The target is Ark11_0592, a nucleoid-associated protein from Ichthyocystis. The site runs along its N-terminal helix, where leucines and methionines lie among glutamines, and continues onto a loop and a later helix.

Here is the target: MKGQLAVLMEQAQQMQENLKNMQDELGSVEVSGEAGEGLVKVVMTCRYTMKSIRIKKRALVDVDVLESLILSAYHDAFKKIEKAVQEKMGALTAGVQLPTDVFKMSL

And here is our starting design, a 73-residue minibinder: SLTRRELRRRFRSRNRRVNRQVEKFLDYLENDLGYDFDTGSSSQFEGASPEEIRAVILFFLEQLASLDYFFPN

Predicted complex (target, then binder):
Amino acid sequence: MKGQLAVLMEQAQQMQENLKNMQDELGSVEVSGEAGEGLVKVVMTCRYTMKSIRIKKRALVDVDVLESLILSAYHDAFKKIEKAVQEKMGALTAGVQLPTDVFKMSL
Amino acid sequence: SLTRRELRRRFRSRNRRVNRQVEKFLDYLENDLGYDFDTGSSSQFEGASPEEIRAVILFFLEQLASLDYFFPN
Repeated sequence: MKGQLAVLMEQAQQMQENLKNMQDELGSVEVSGEAGEGLVKVVMTCRYTMKSIRIKKRALVDVDVLESLILSAYHDAFKKIEKAVQEKMGALTAGVQLPTDVFKMSL
Repeated sequence: SLTRRELRRRFRSRNRRVNRQVEKFLDYLENDLGYDFDTGSSSQFEGASPEEIRAVILFFLEQLASLDYFFPN
């Protein structure tokens, strides 16, 4: 495979490697979500895995309230992960040589 | 056969930025590389069969579409 097709293949392979590296990096980035002014706090990775949950004894009054606080803390963490992923996606498309940007400059 | 419309449909993402990158890639193929989606060839890919060219294009599009991977359902 030579010429322009080889360049295209190499760029696709570089993108695959960059996506793999981004996935690995996000797995080590943590966010903290909380609810009830700290009564419940969850720690999640940016690959959406839960690492820990902390619940203060004051949150143990009513199971329905506690369940709502846990969901709220999870949703808070979830929003932070989405923002972090969006920022990484922006860096990937701007800093990684995607075809439309690179091809207009180099090809 | 893989027309431009079929490729767009096959690789559509819920992320608008990803969809924009797919369209930019298809534009680049057609406008800058002279790729003809009907014949599957271009003079810029001299020495390659239409099957080889299509395989590389699909691989590229698969990498672009994999950006969806970072967004939960």

Every structure here is computed, and every shift in binding reflects how a prediction model scores that variant's interface rather than a measurement.

At the outset, the binder's third helix lays V56, F59, F60, Q63, L67 and F70 along the target's N-terminal helix. At one end, binder F45 meets target Q4 and L5; at the other, binder F71 and P72 reach the later helix. This design is the current lead, and each step starts from whichever design holds that place.

We begin with V56D + P72G, which scores far below the current lead. Binder V56 sits among target M1, L5, L8 and M9, while P72 rests against target Y48 and F78. The variant has no reliable placement, so we reason from those old contacts. Aspartate probably pays heavily for entering an oily patch, and glycine removes a ring that lay against aromatics. Either could be responsible, and we keep neither.

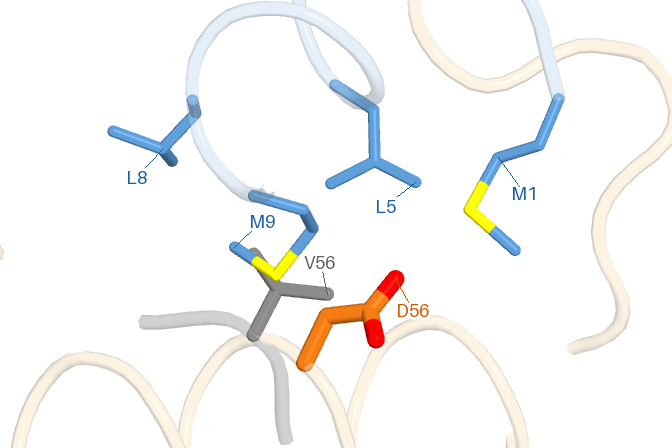
Binder V56D, with the old side chain in gray, the new one in orange, and target M1, L5, L8 and M9 in blue. Each close-up shows one of several predicted models, with close polar atoms joined by dashes; the discussion ignores those that don't recur across predictions.

With L33D + L67V, predicted affinity decreases sharply. Binder L33, in the second helix, touches target Q4, and L67 bridges target L19 and M89. The model cannot settle on a bound arrangement. Valine may be too short to span that gap, and both replacements suit a helix less well than leucine does.

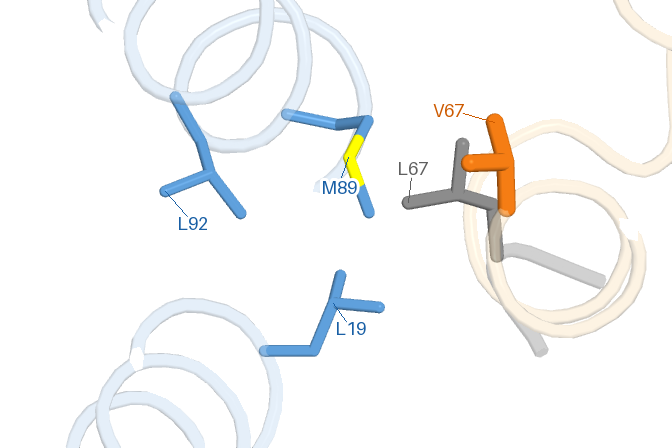
Binder L67V beside target L19, M89 and L92.

Next, F60L + P72T scores far below the current lead. The binder's F60 ring covers target L8, Q11, A12 and M15, in the middle of the site. Leucine would plausibly fill less of that space, while threonine brings a hydroxyl toward target Y48 and F78. The new contacts are too uncertain to read, and the two effects cannot be separated.

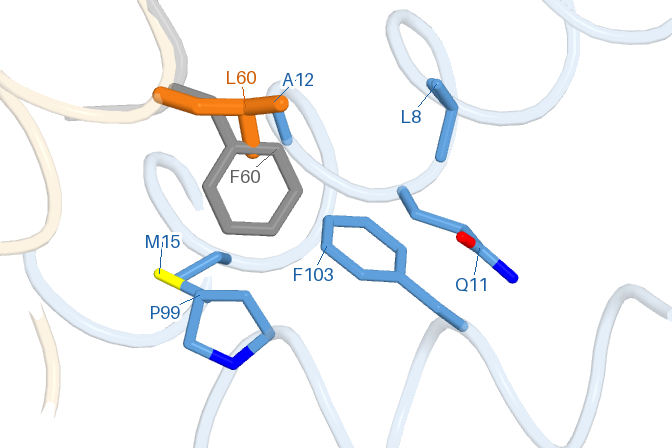
Binder F60L among target L8, Q11, A12, M15, P99 and F103.

Y28M + L29I leaves predicted affinity about unchanged. These second-helix residues start on the margin, with Y28 grazing target Q4 and P99, and L29 grazing target L8. Methionine finds V102 and F103 near the target's C-terminus, while isoleucine makes no lasting contact. The new hydrophobic contacts bring no net gain, so the starting design stays.

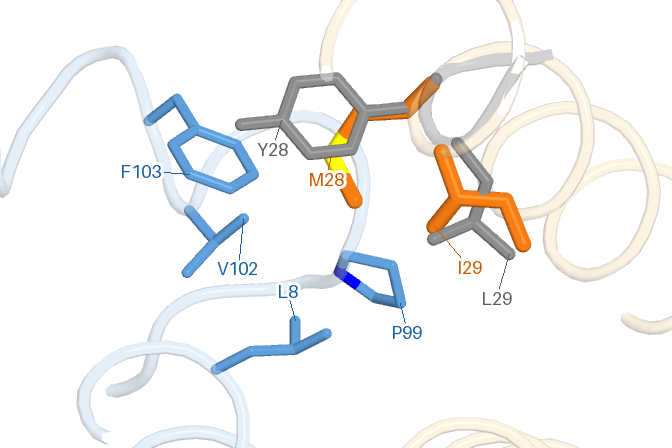
Binder Y28M + L29I near target L8, P99, V102 and F103, with the old binder laid onto the new pose.

Our next step, F45L + Y69A, scores about level with the current lead. Leucine keeps the phenylalanine's contacts with target Q4 and L5. Alanine gives up a hydrogen bond to target Q23 and only brushes target R47, and binder L33 and Q44 let go of target Q4. We do not keep the pair, but it suggests that this hydrogen bond is dispensable and that position 45 accepts another nonpolar side chain.

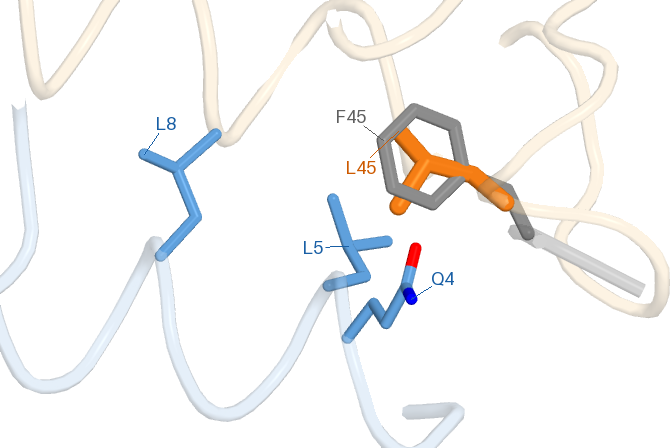
Binder F45L against target Q4, L5 and L8.

For K24Y + F70L, predicted affinity holds roughly steady. Binder F70 reaches target L19, M22, Q23, L26 and M89, of which leucine retains only the methionines. Meanwhile binder position 24, previously without steady contact, skims target D101, V102 and K104. Either leucine is adequate or the tyrosine offsets a loss. Neither change goes forward.

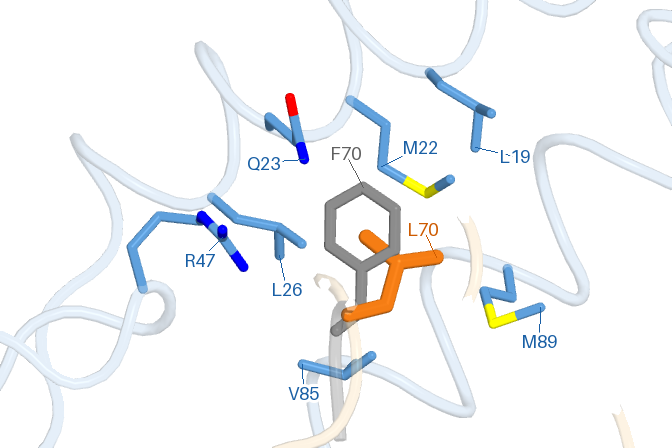
Binder F70L with target L19, M22, Q23, L26, R47, V85 and M89.

F45H + F70L scores far below the current lead, and yields no trustworthy complex. Since F70L was tolerated in the previous pairing, suspicion falls on the histidine, though it is never tested alone. Its polar ring is probably a poorer partner for target L5 than either phenylalanine or leucine.

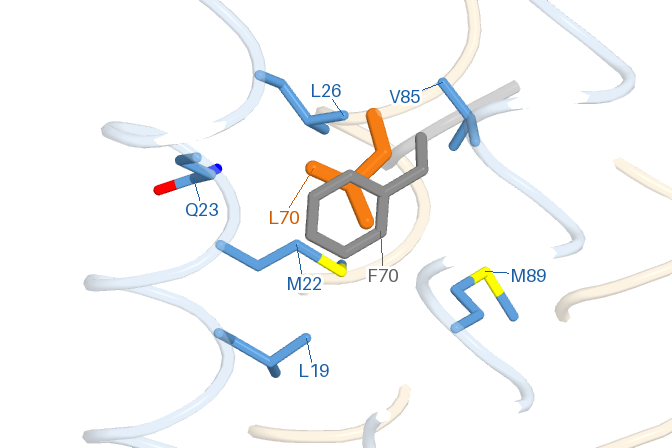
Binder F70L amid target L19, M22, Q23, L26, V85 and M89.

R17K + E52R makes little difference to predicted affinity. Where binder R17 only grazed target Q86, lysine hydrogen-bonds to it and also touches target L107. The new arginine leans more fully on target L5 than the glutamate did, but binder V56 loses target M1. Gains and losses may cancel, and the current lead stands.

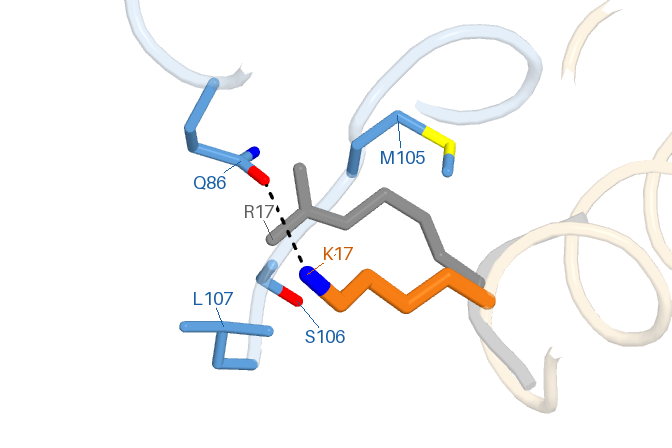
Binder R17K near target Q86, M105, S106 and L107, with the old binder laid onto the new pose.

Now take F45Y + F70L, which scores below the current lead. Tyrosine still meets target Q4 and L5, while leucine contacts target L19, M22, V85 and M89 but misses Q23 and L26. Elsewhere some contacts form and others break, including that of binder I53 with target L5. Comparing the F70L pairings, we might infer that binder position 45 dislikes polar groups, even a hydroxyl.

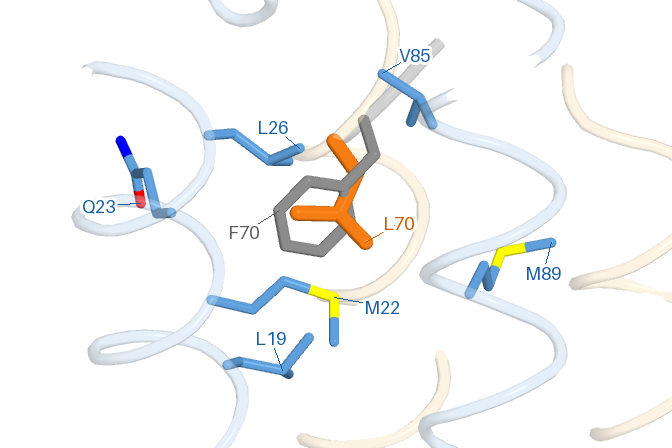
Binder F70L facing target L19, M22, Q23, L26, V85 and M89.

With E46R + F60W, predicted affinity increases. Binder position 46, in a loop, has no stable target contact before or after. Tryptophan keeps target L8, A12 and M15, gives up Q11, and extends to P99 and T100 in the target's C-terminal stretch. Binder Q21 gains hydrogen bonds to target T100 and the D101 backbone, although binder F25 and L64 lose their hold on the N-terminal helix. The larger ring probably helps by joining two parts of the target, but the charge reversal could contribute too. This pair becomes the current lead.

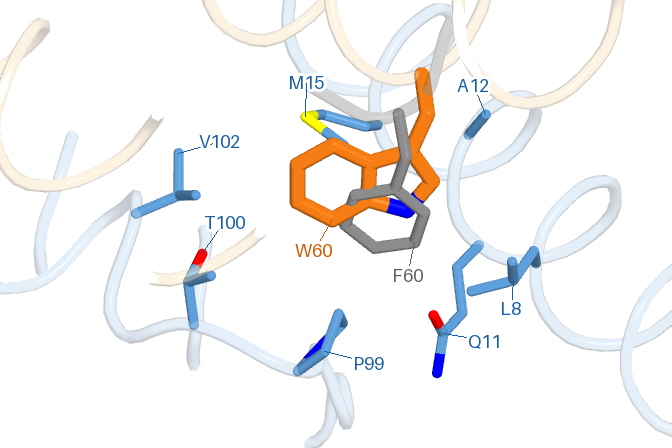
Binder F60W among target L8, Q11, A12, M15, P99, T100 and V102.

On that background, Q44L + F71R scores below the current lead. Binder F71 lies against target V85 and M89, whereas arginine finds no steady partner, and leucine at 44 hardly reaches target Q4, which the glutamine contacted. The binder shifts, losing the hydrogen bonds from its R17 to the target's S106 backbone and from its Q21 to target T100. A charge seems ill suited to the nonpolar patch under position 71.

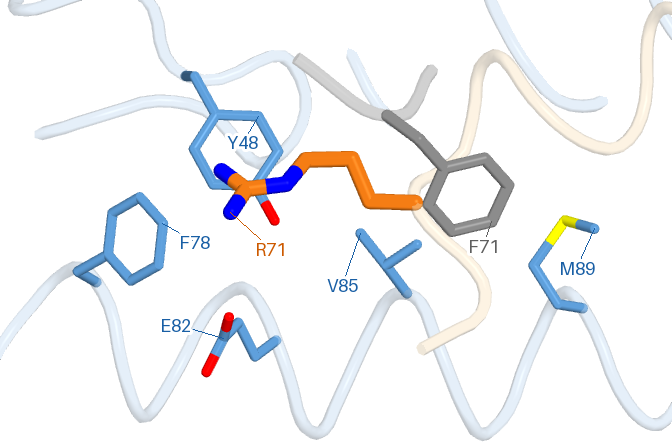
Binder F71R beside target Y48, F78, E82, V85 and M89.

F59W + F71L brings a large decrease in predicted affinity. Binder F59 lies over target M9, A12, Q13 and Q16, and F71 covers target V85 and M89. Without a dependable structure for the variant, we can only suggest that tryptophan crowds the first surface while leucine underfills the second.

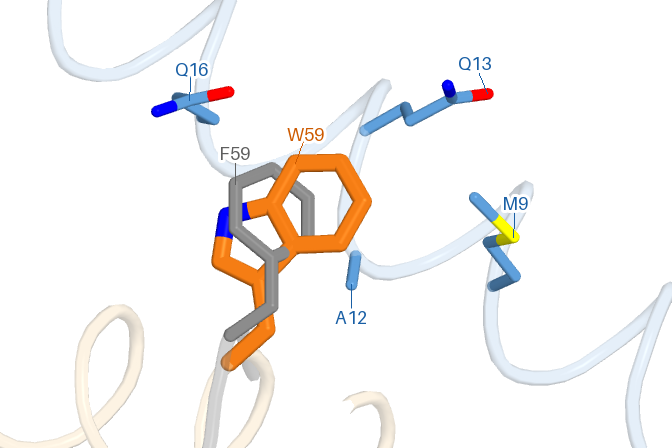
Binder F59W over target M9, A12, Q13 and Q16.

S66M + P72L scores on a par with the current lead. Methionine, like serine, just brushes target L19, and leucine takes over proline's contacts with target Y48 and F78. Elsewhere, binder W60 gains a hydrogen bond to target Q11, while binder K24 loses a salt bridge with target D101. Proline itself appears unnecessary here, but we adopt neither change.

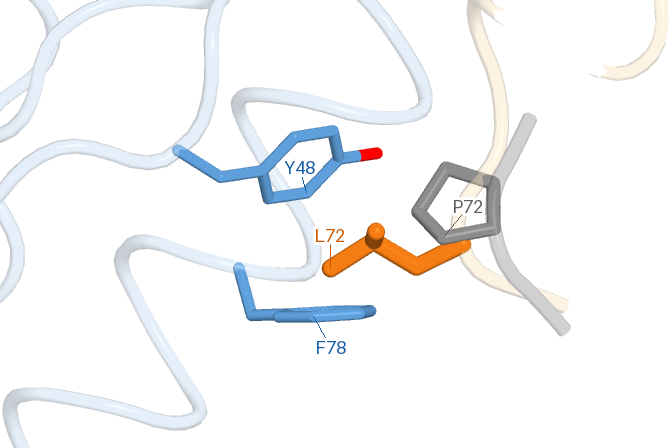
Binder P72L against target Y48 and F78.

When the step is F59L + L64I, predicted affinity increases. Leucine keeps target A12 and Q13 while releasing M9 and Q16, and isoleucine adds target F103 to an existing contact with V102. Binder R17 gains a salt bridge with target E82, binder Q21 trades its hydrogen bond to target T100 for one to the K104 backbone, and binder F25 moves from target P99 to L98. Together, the changes may let the target's C-terminal stretch settle more snugly. Both enter the current lead.

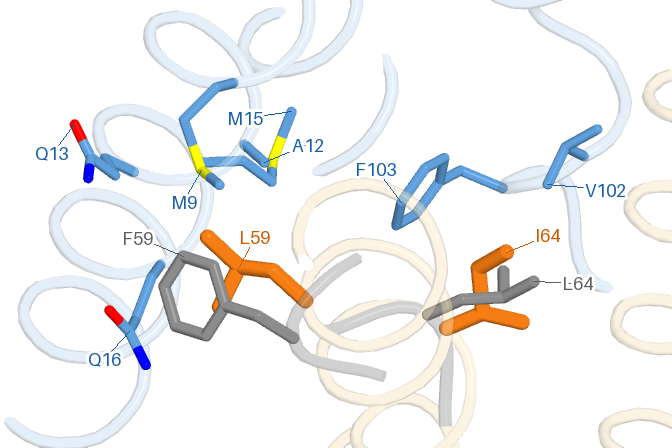
Binder F59L + L64I with target M9, A12, Q13, M15, Q16, V102 and F103.

R17Q + F71L then scores below the current lead. Glutamine stays against target M105 and hydrogen-bonds to the target's S106 backbone, but, being neutral, cannot keep the salt bridge with target E82. Leucine touches target M105 and L107, leaving V85 and Q86. Either loss could matter. Every pair that replaces binder F71 has fared worse, which suggests that its ring is useful.

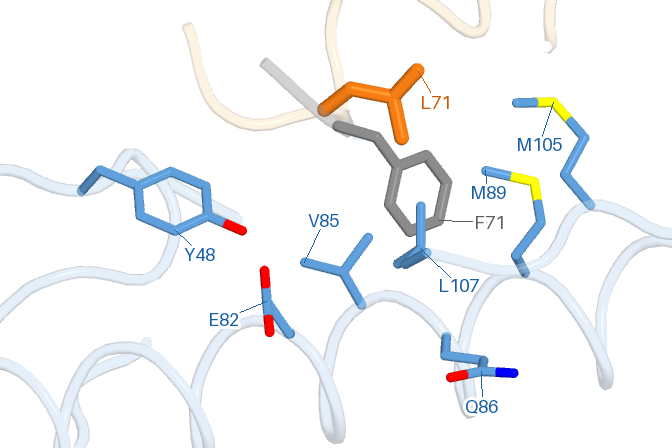
Binder F71L near target Y48, E82, V85, Q86, M89, M105 and L107.

A48D + Q63I scores above the current lead. In the binder's loop, alanine only grazed target L5; aspartate rests against it and hydrogen-bonds to the backbone of target K2. In the third helix, isoleucine keeps target M15 and Q16 and exchanges F103 for A12. A few neighboring contacts go, including binder I64 with target F103. A polar anchor at the edge and a more hydrophobic center could each explain the gain, and we keep both.

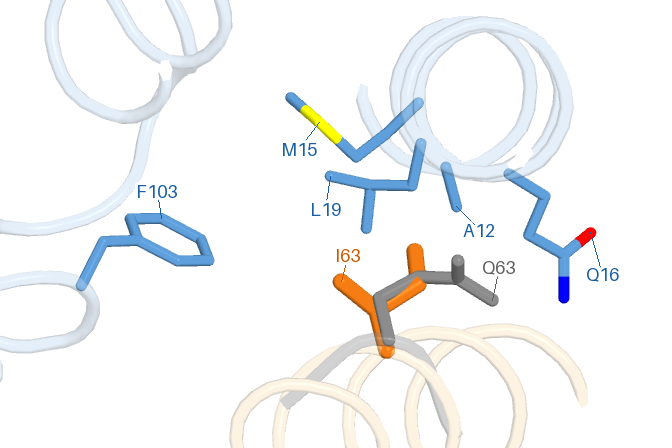
Binder Q63I among target A12, M15, Q16, L19 and F103.

The best design overall therefore carries E46R + A48D + F59L + F60W + Q63I + L64I. It scores far above the start, and its interface is predicted with confidence.

Its sequence is: SLTRRELRRRFRSRNRRVNRQVEKFLDYLENDLGYDFDTGSSSQFRGDSPEEIRAVILLWLEIIASLDYFFPN

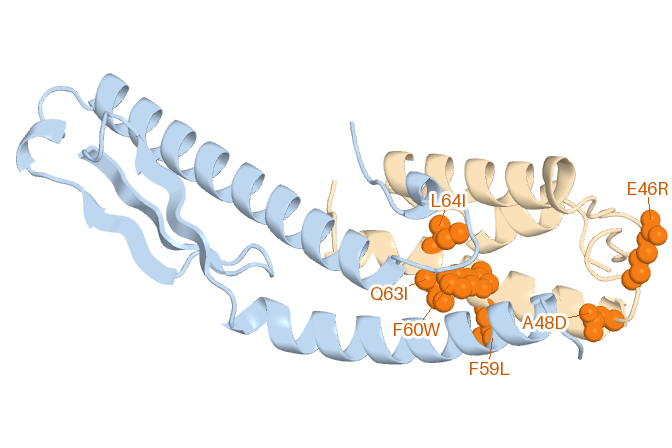
The whole final complex, with the target in pale blue, the binder in pale orange, and side chains that differ from the start as orange spheres.

So what does this target want from a binder? The predictions favor a hydrophobic stripe along its N-terminal helix, with aliphatic side chains at binder positions 56, 59 and 63, and a large aromatic at 60 that also reaches target V96, L98 and F103. Binder I64 and L67 extend that nonpolar contact with the C-terminal stretch. The ends of the stripe favor a nonpolar residue at binder position 45 and phenylalanines at 70 and 71, although leucine can be tolerated at 70.

Around the rim, the favored design uses polar groups: binder R17 pairs with target E82, while binder Q21 and D48 hydrogen-bond to the target's backbone. Because the changes came in pairs, the warnings are inferences too. The predictions argue against charge at binder positions 56 and 71, polar rings at 45, extra bulk at 59, and smaller side chains at 60, 67 and 71.